# A nanobody against a ChsH2 OB-fold protein

The target was a ChsH2 C-terminal OB-fold domain-containing protein from Leptospiraceae, possibly a single domain of it: MNTSGELGRTIPAVKCKDCGTPHPKGIAACPACGSMNLEDYEARGTGAIYTYSVNTFVPMGKHKARAPYCMAVVETDDKMRITAIVEMPDANTAKIGDKVQFKAYEDKLTPIFERV

The starting binder was a nanobody (VHH): QVQLVESGGGLVQPGGSLRLSCAASGIISDIYYMGWYRQAPGKQRELVARSDHLGILIYADSVKGRFTISRDNDKSTVYLQMNSLKPEDTAVYYCNITYDDGYSIEPVASWGQGTQVTVSS

The site combined target loops and strands. The loops supplied the stretch from K25 to M36, together with K62, D107 and K108. The strands supplied a largely nonpolar patch of M71 and T83 to I85, as well as L109 to P111.

Initially, the binder's CDR1 reached target G26, I27, K62, D107 and L109. CDR2 lay against target M71 and T83, and CDR3 met G26, K108 and L109. Binder framework residues Y37, R45, L47 and W111 covered the target's A28, A29, P31 and M36. Numbering is sequential along each chain, rather than by an antibody scheme.

All structures and binding outcomes here were predictions, with no experimental measurement behind them. Each round made substitutions in the running best and was judged against it.

## CDR2 and the surfaces it faced

Round 1 made H53→V in the binder, and computed binding went up. Histidine had only grazed target T110 and P111, whereas valine settled against T110. Binder L54 also reached target I85, and binder E106 formed a salt bridge with target K25. A compact, nonpolar side chain may have let CDR2 sit closer to the strands. This design became the running best.

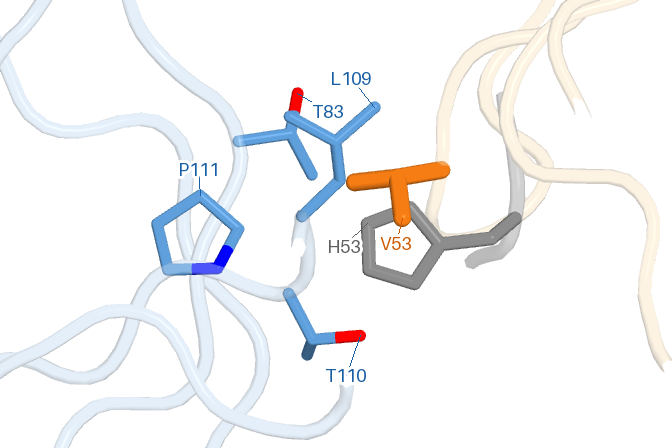
H53→V near target T110 and P111, with the old side chain in gray, the new one in orange and target residues in blue. Here and below, any dashes link polar atoms that lie close in one sampled model; only those that persist from model to model count as bonds in the text.

With R50→K in round 2, predicted affinity was lower. Arginine had lightly touched target I27, A29 and P31. Lysine retained only the faint P31 contact, and the salt bridge from binder E106 to target K25 disappeared. Positive charge alone apparently could not replace arginine's longer reach and flat guanidinium group.

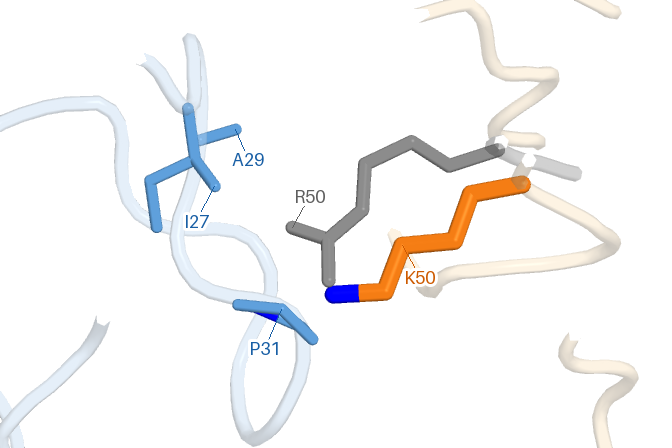
R50→K beside target I27, A29 and P31.

Round 3, I56→Q, came out behind in the prediction. The side chain moved from target T83 to M71, and binder V53 gained contact with target P111. A polar amide may have suited this patch less well than isoleucine's hydrocarbon.

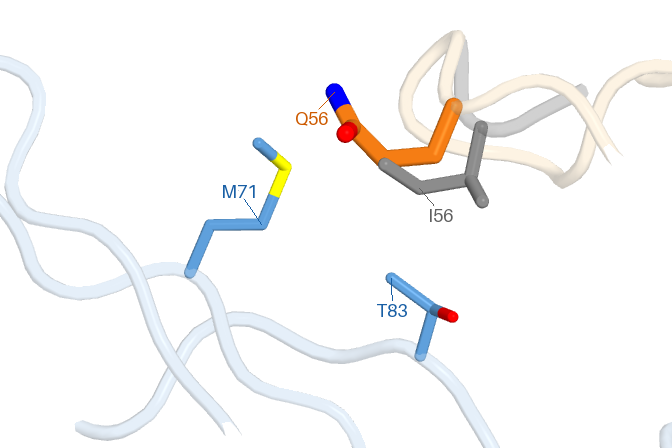
I56→Q with target M71 and T83.

In round 4, D52→I sent computed binding sharply down. Aspartate had rested against target T83 and hydrogen-bonded to it, but the variant could not be placed reliably on the target. Isoleucine's side chain cannot accept a hydrogen bond, which suggested that this polar contact helped position CDR2.

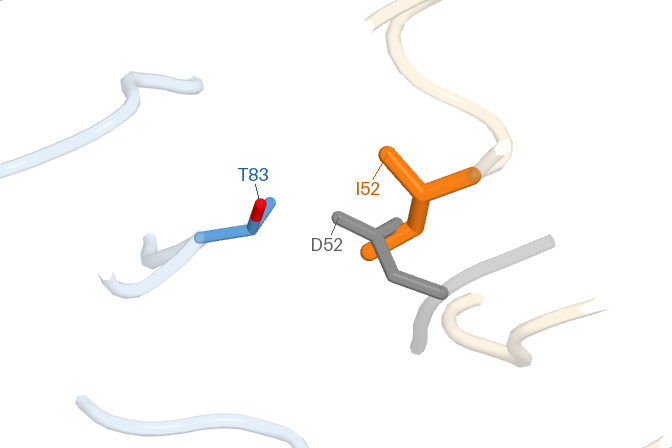
D52→I next to target T83.

## Around the target's lysines

Round 5 introduced D100→E, and predicted affinity was much lower. Glutamate preserved both the packing and the salt bridge with target K108, so the local contacts did not explain the drop. Elsewhere, binder Y33 parted from target L109, and binder E106 lost its pairing with target K25. The extra methylene perhaps displaced CDR3.

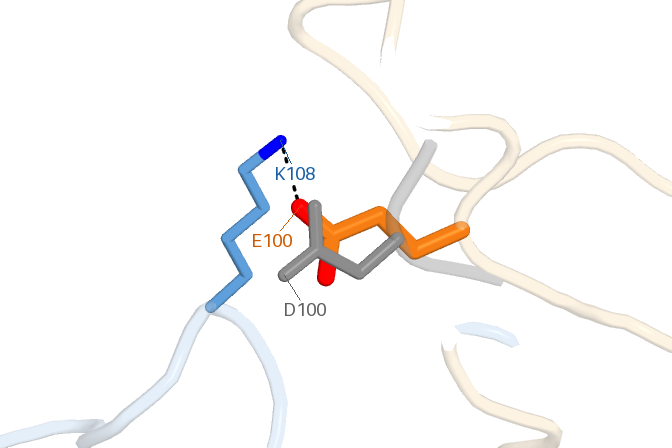
D100→E alongside target K108.

Round 6 combined Y33→N, R50→M and E106→Y, and the modelled interface deteriorated severely. Tyrosine had covered target G26, I27 and L109, arginine had skimmed I27, A29 and P31, and glutamate had paired with K25. No dependable binding orientation remained. Lost aromatic surface and lost charges could both have contributed.

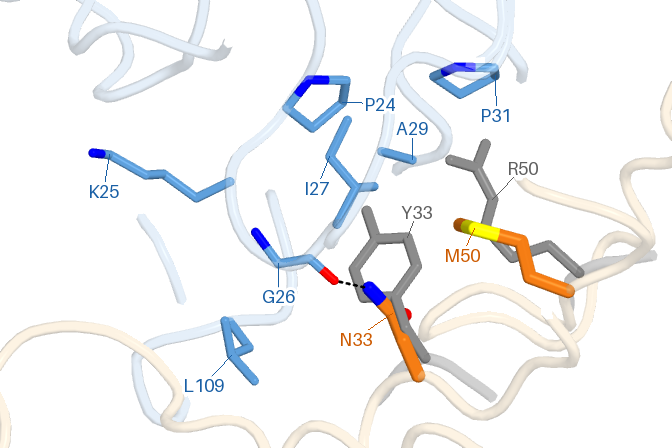
Y33→N and R50→M among target K25, G26, I27, A29, P31 and L109.

D30→W, in round 7, was expected to reduce affinity greatly. The salt bridge to target K62 gave way to tryptophan lying against that lysine, and the binder shifted on the target. The shift suggested that the bulky indole was hard to accommodate, so the cost could not simply be assigned to the missing charge.

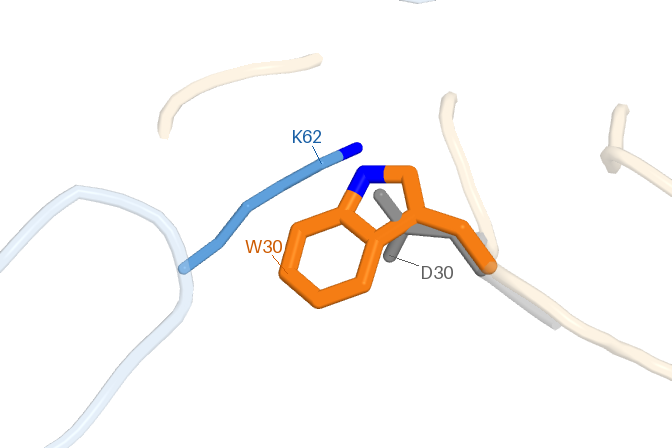
D30→W beside target K62.

## The CDRs across the G26 loop and the strands

Round 8 brought together Y33→S, I56→R and N96→S, and finished far behind in the prediction. It removed the ring covering target G26, I27 and L109, put a charge where isoleucine had met target T83, and shortened a residue that had brushed target A28. The complex could not be modelled with confidence, and no single cause was isolated.

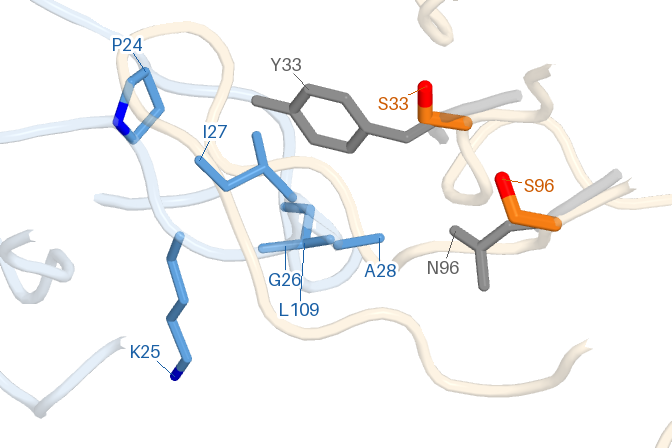
Y33→S and N96→S, overlaid on the earlier design's pose, near target G26, I27, A28 and L109.

After V53→S and S104→D in round 9, computed binding fell steeply. Valine had leaned on target T110, and the backbone of binder S104 had hydrogen-bonded to target K108; the variant had no reliable placement. Serine offered less nonpolar surface, and aspartate may have disturbed the loop despite the nearby positive lysine.

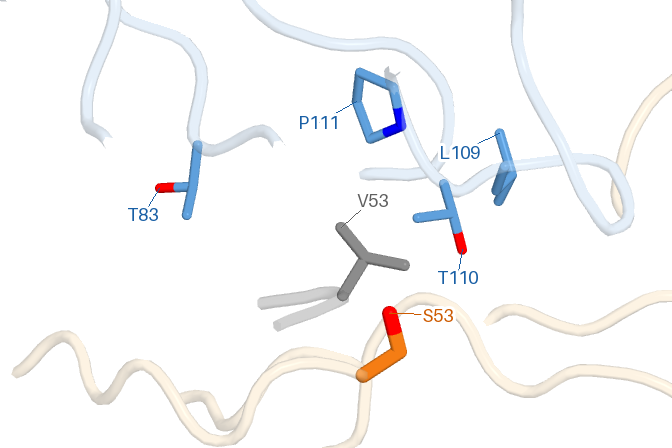
V53→S, superposed on the earlier design's pose, with target T83, L109, T110 and P111.

Round 10 tested D52→Q, S104→W and I105→R, giving far lower predicted affinity. The original residues had supplied the hydrogen bond to target T83, the backbone bond to target K108 and a glancing contact with that lysine. All three replacements were larger, so crowding was plausible, but the modelled complex was too uncertain to show it.

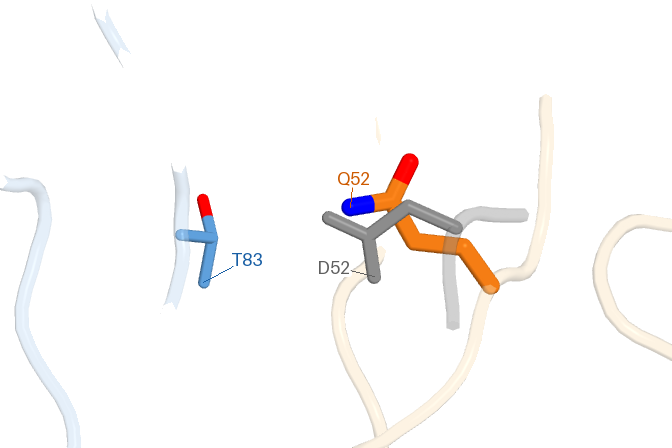
D52→Q near target T83.

Round 11 combined Y32→G, N96→Y and T98→F, and the modelled interface improved. Glycine gave up tyrosine's hydrogen bond to the target D107 backbone and its packing along D107 to L109, leaving only a slight touch on L109. Binder Y96, however, lay against target A28, which asparagine had scarcely reached, and took over the hydrogen bond to the target G26 backbone from binder T98. The F98 ring spread across target K25, G26 and L109, while binder D30 gained contact with L109 as binder Y33 lost it.

Glycine leaves backbone exposed, so the area around target G26 may have suited flat aromatic rings. The contributions could not be separated, and all three substitutions entered the running best.

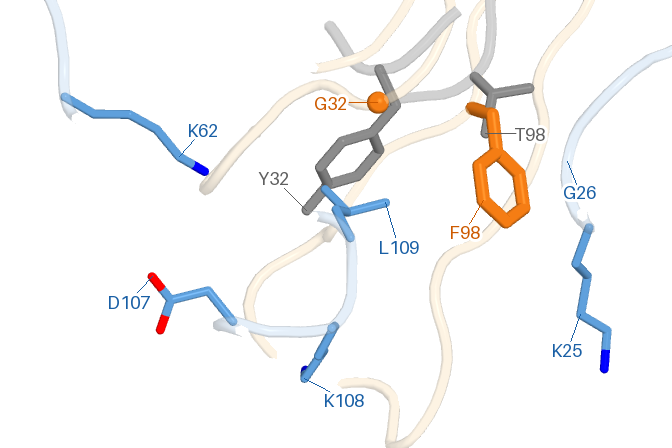
T98→F and Y32→G amid target K25, G26, D107, K108 and L109.

With Y33→L, L54→F and Y96→D in round 12, computed binding went down heavily. Binder Y33 had covered target G26 and I27, L54 had nestled among target M71, T83, A84 and I85, and Y96 had engaged target G26 and A28. No trustworthy arrangement emerged. Phenylalanine may have overfilled the strand patch, and a charged aspartate could not donate a hydrogen bond as tyrosine could.

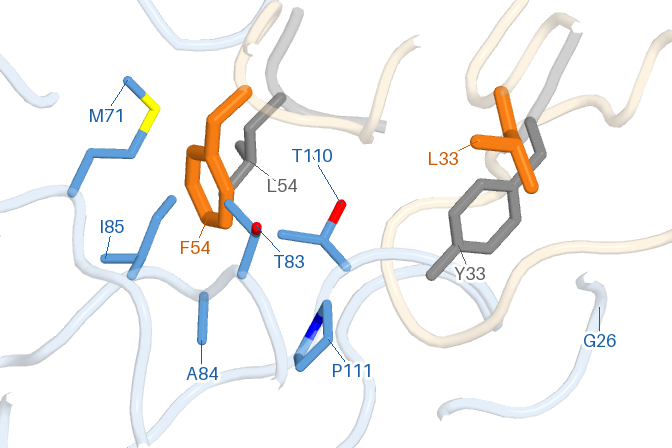
L54→F and Y33→L, laid onto the earlier design's pose, with target G26, M71, T83, A84 and I85.

Round 13 paired Y33→V with Y96→H, and predicted affinity was higher. Valine kept contact with target G26 but not I27, and histidine stayed against target A28 without the bond to G26. Meanwhile, binder Y37 gained a hydrogen bond to the target A28 backbone. The smaller side chains may together have let the target loop seat better against the framework. Both were carried forward.

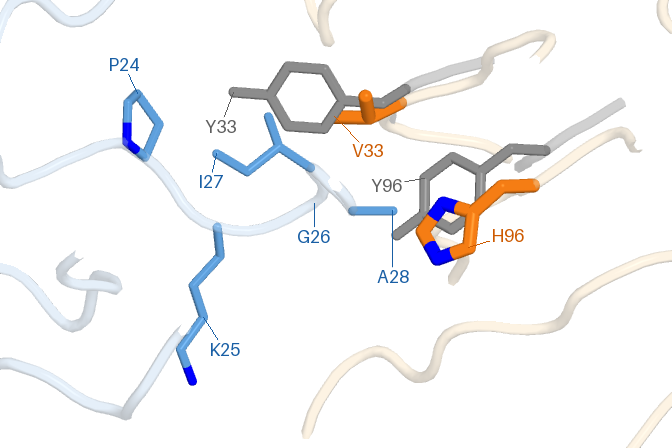
Y96→H and Y33→V along target P24 to A28.

## Peripheral contacts and the surface near L109

I56→V in round 14 left computed binding essentially unchanged. In this design, isoleucine and valine alike only skirted target M71 and T83, so removing a methyl group probably mattered little. The running best kept I56.

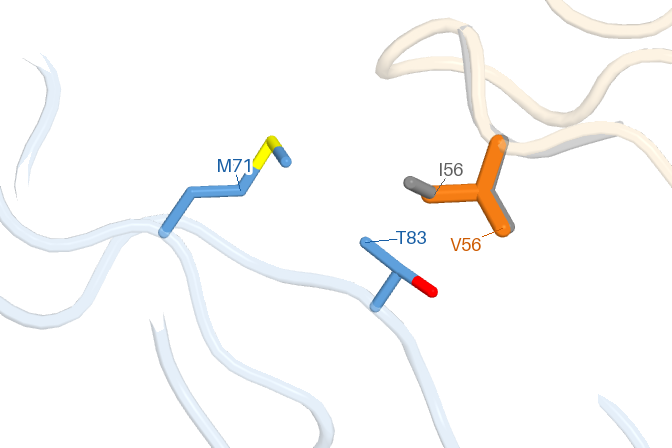
I56→V near target M71 and T83.

Round 15, with R50→P, I56→L and F98→L, came out far behind in the prediction. Arginine had rested on target I27, whereas proline made no persistent contact. Binder L98 held target G26 and L109 but lost K25. There were gains too: binder L56 met target M71, A72 and T83, binder Y37 and L47 reached target A29 and P31 respectively, and binder H96 bonded to the target G26 backbone. Proline's backbone constraint or the missing aromatic ring may have outweighed them.

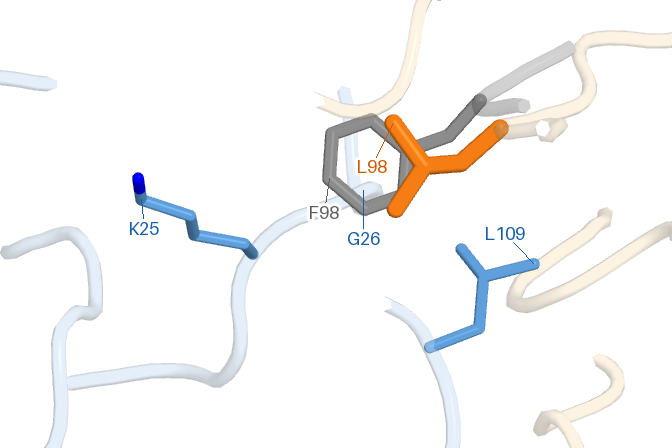
F98→L with target K25, G26 and L109.

In round 16, D30→H and I105→L left predicted affinity about level. Histidine exchanged the salt bridge to target K62 and the contact with L109 for packing against D107. Leucine, like isoleucine, hardly met target K108, and binder V53 regained target T110. The K62 salt bridge thus appeared dispensable in this setting. Neither substitution was retained.

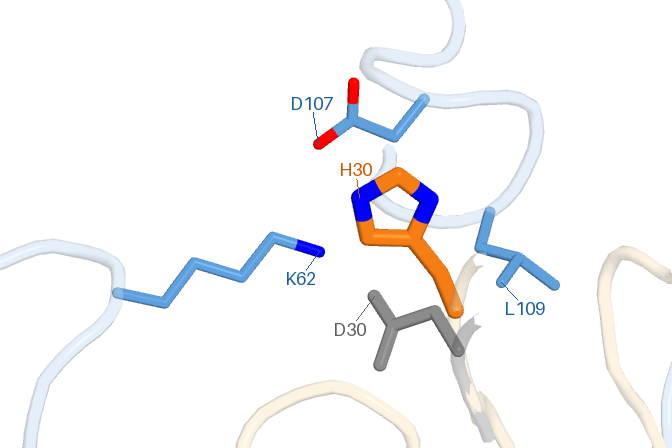
D30→H among target K62, D107 and L109.

The modelled interface deteriorated greatly with R50→W and P107→I in round 17. Tryptophan still met target I27, and isoleucine still met K108 and L109. Binder Y37, I56 and I58 gained contacts with target A29, T83 and P31 respectively, but binder D52 lost its packing against T83. These changes hardly accounted for so large a drop; losing arginine or proline's rigidity may have mattered.

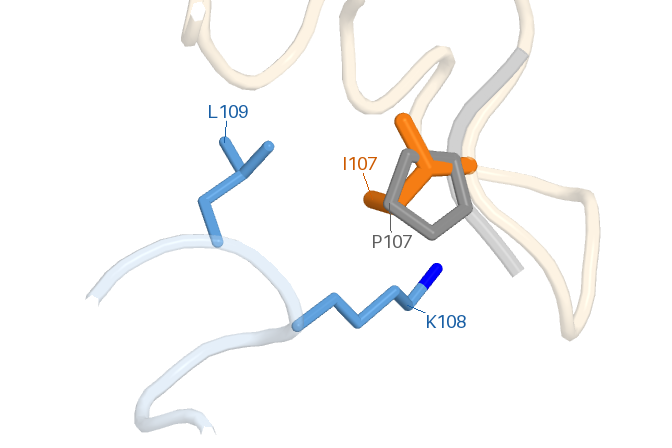
P107→I beside target K108 and L109.

## The base of CDR3 and its partners

Round 18 made D52→N, H96→T and F98→T, which were expected to reduce affinity severely. The threonines replaced rings that had covered target A28, K25, G26 and L109, and asparagine removed the charge from the partner of target T83. The binder's position became uncertain, possibly through both thinner packing and a weaker hydrogen bond.

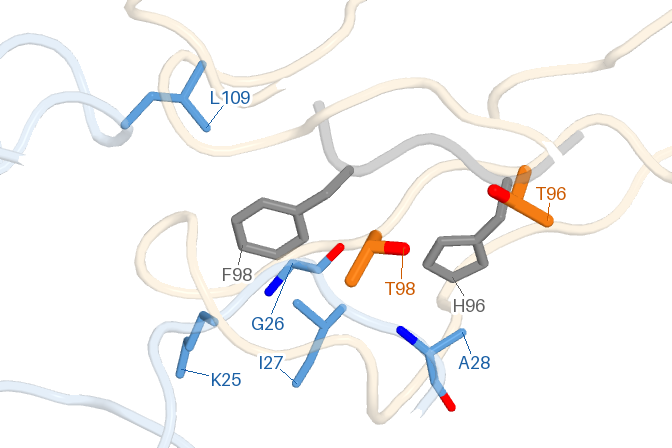
F98→T and H96→T, overlaid on the earlier design's pose, near target K25, G26, A28 and L109.

With V33→Y and H96→N in round 19, computed binding went down. Tyrosine recovered contact with target I27, but asparagine only brushed A28. Binder Y37 gained contact with target A29 while losing its hydrogen bond to the A28 backbone. This supported the inference that V33 and H96 as a pair favored that bond, and both stayed.

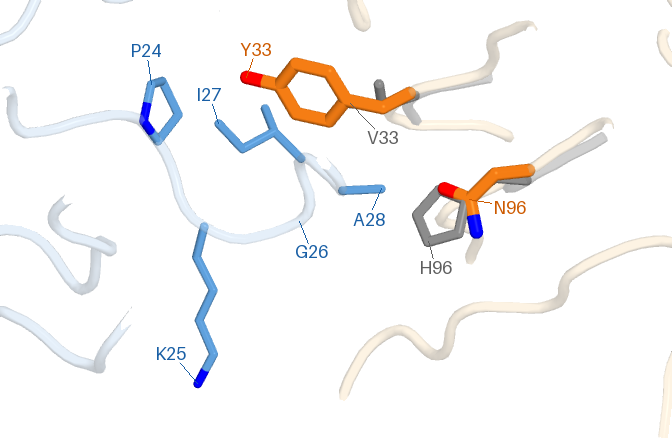
V33→Y and H96→N along target P24 to A28.

## The interface as a whole

The overall best was the design from round 13, which came out far ahead of the start in the prediction. Its net substitutions were Y32→G, Y33→V, H53→V, N96→H and T98→F.

Its sequence was: QVQLVESGGGLVQPGGSLRLSCAASGIISDIGVMGWYRQAPGKQRELVARSDVLGILIYADSVKGRFTISRDNDKSTVYLQMNSLKPEDTAVYYCHIFYDDGYSIEPVASWGQGTQVTVSS

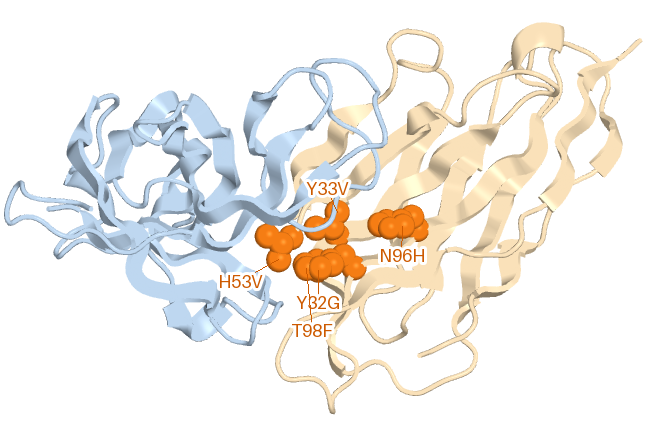
The final complex, with the target in pale blue, the binder in pale orange and side chains that differ from the start as orange spheres.

On the target's strands, the predictions favored binder D52 hydrogen-bonded to T83, followed by modest aliphatic side chains: V53 near target L109 and T110, and L54 against target M71 and T83 to I85. Only the valine's benefit was shown by a single substitution.

At the target's G26 loop, they favored an aromatic F98 that also reached target L109, together with small G32 and V33 and a histidine at 96. In that combination, framework Y37 bonded to the target A28 backbone, while binder R45 and W111 covered target M36. Target K108 was held by the short acidic side chain of binder D100, the backbone of S104 and the ring of P107.

The predictions disfavored glutamate at binder position 100, tryptophan at 30 and glutamine at 56. Every variant that replaced R50 or D52 also fell behind, although most carried other substitutions. Valine at 56, and histidine at 30 with leucine at 105, were tolerated. Conserving a charge or adding contacts was not enough to raise predicted affinity, which appeared to depend on side chains whose size and shape let the CDRs and framework meet the target together.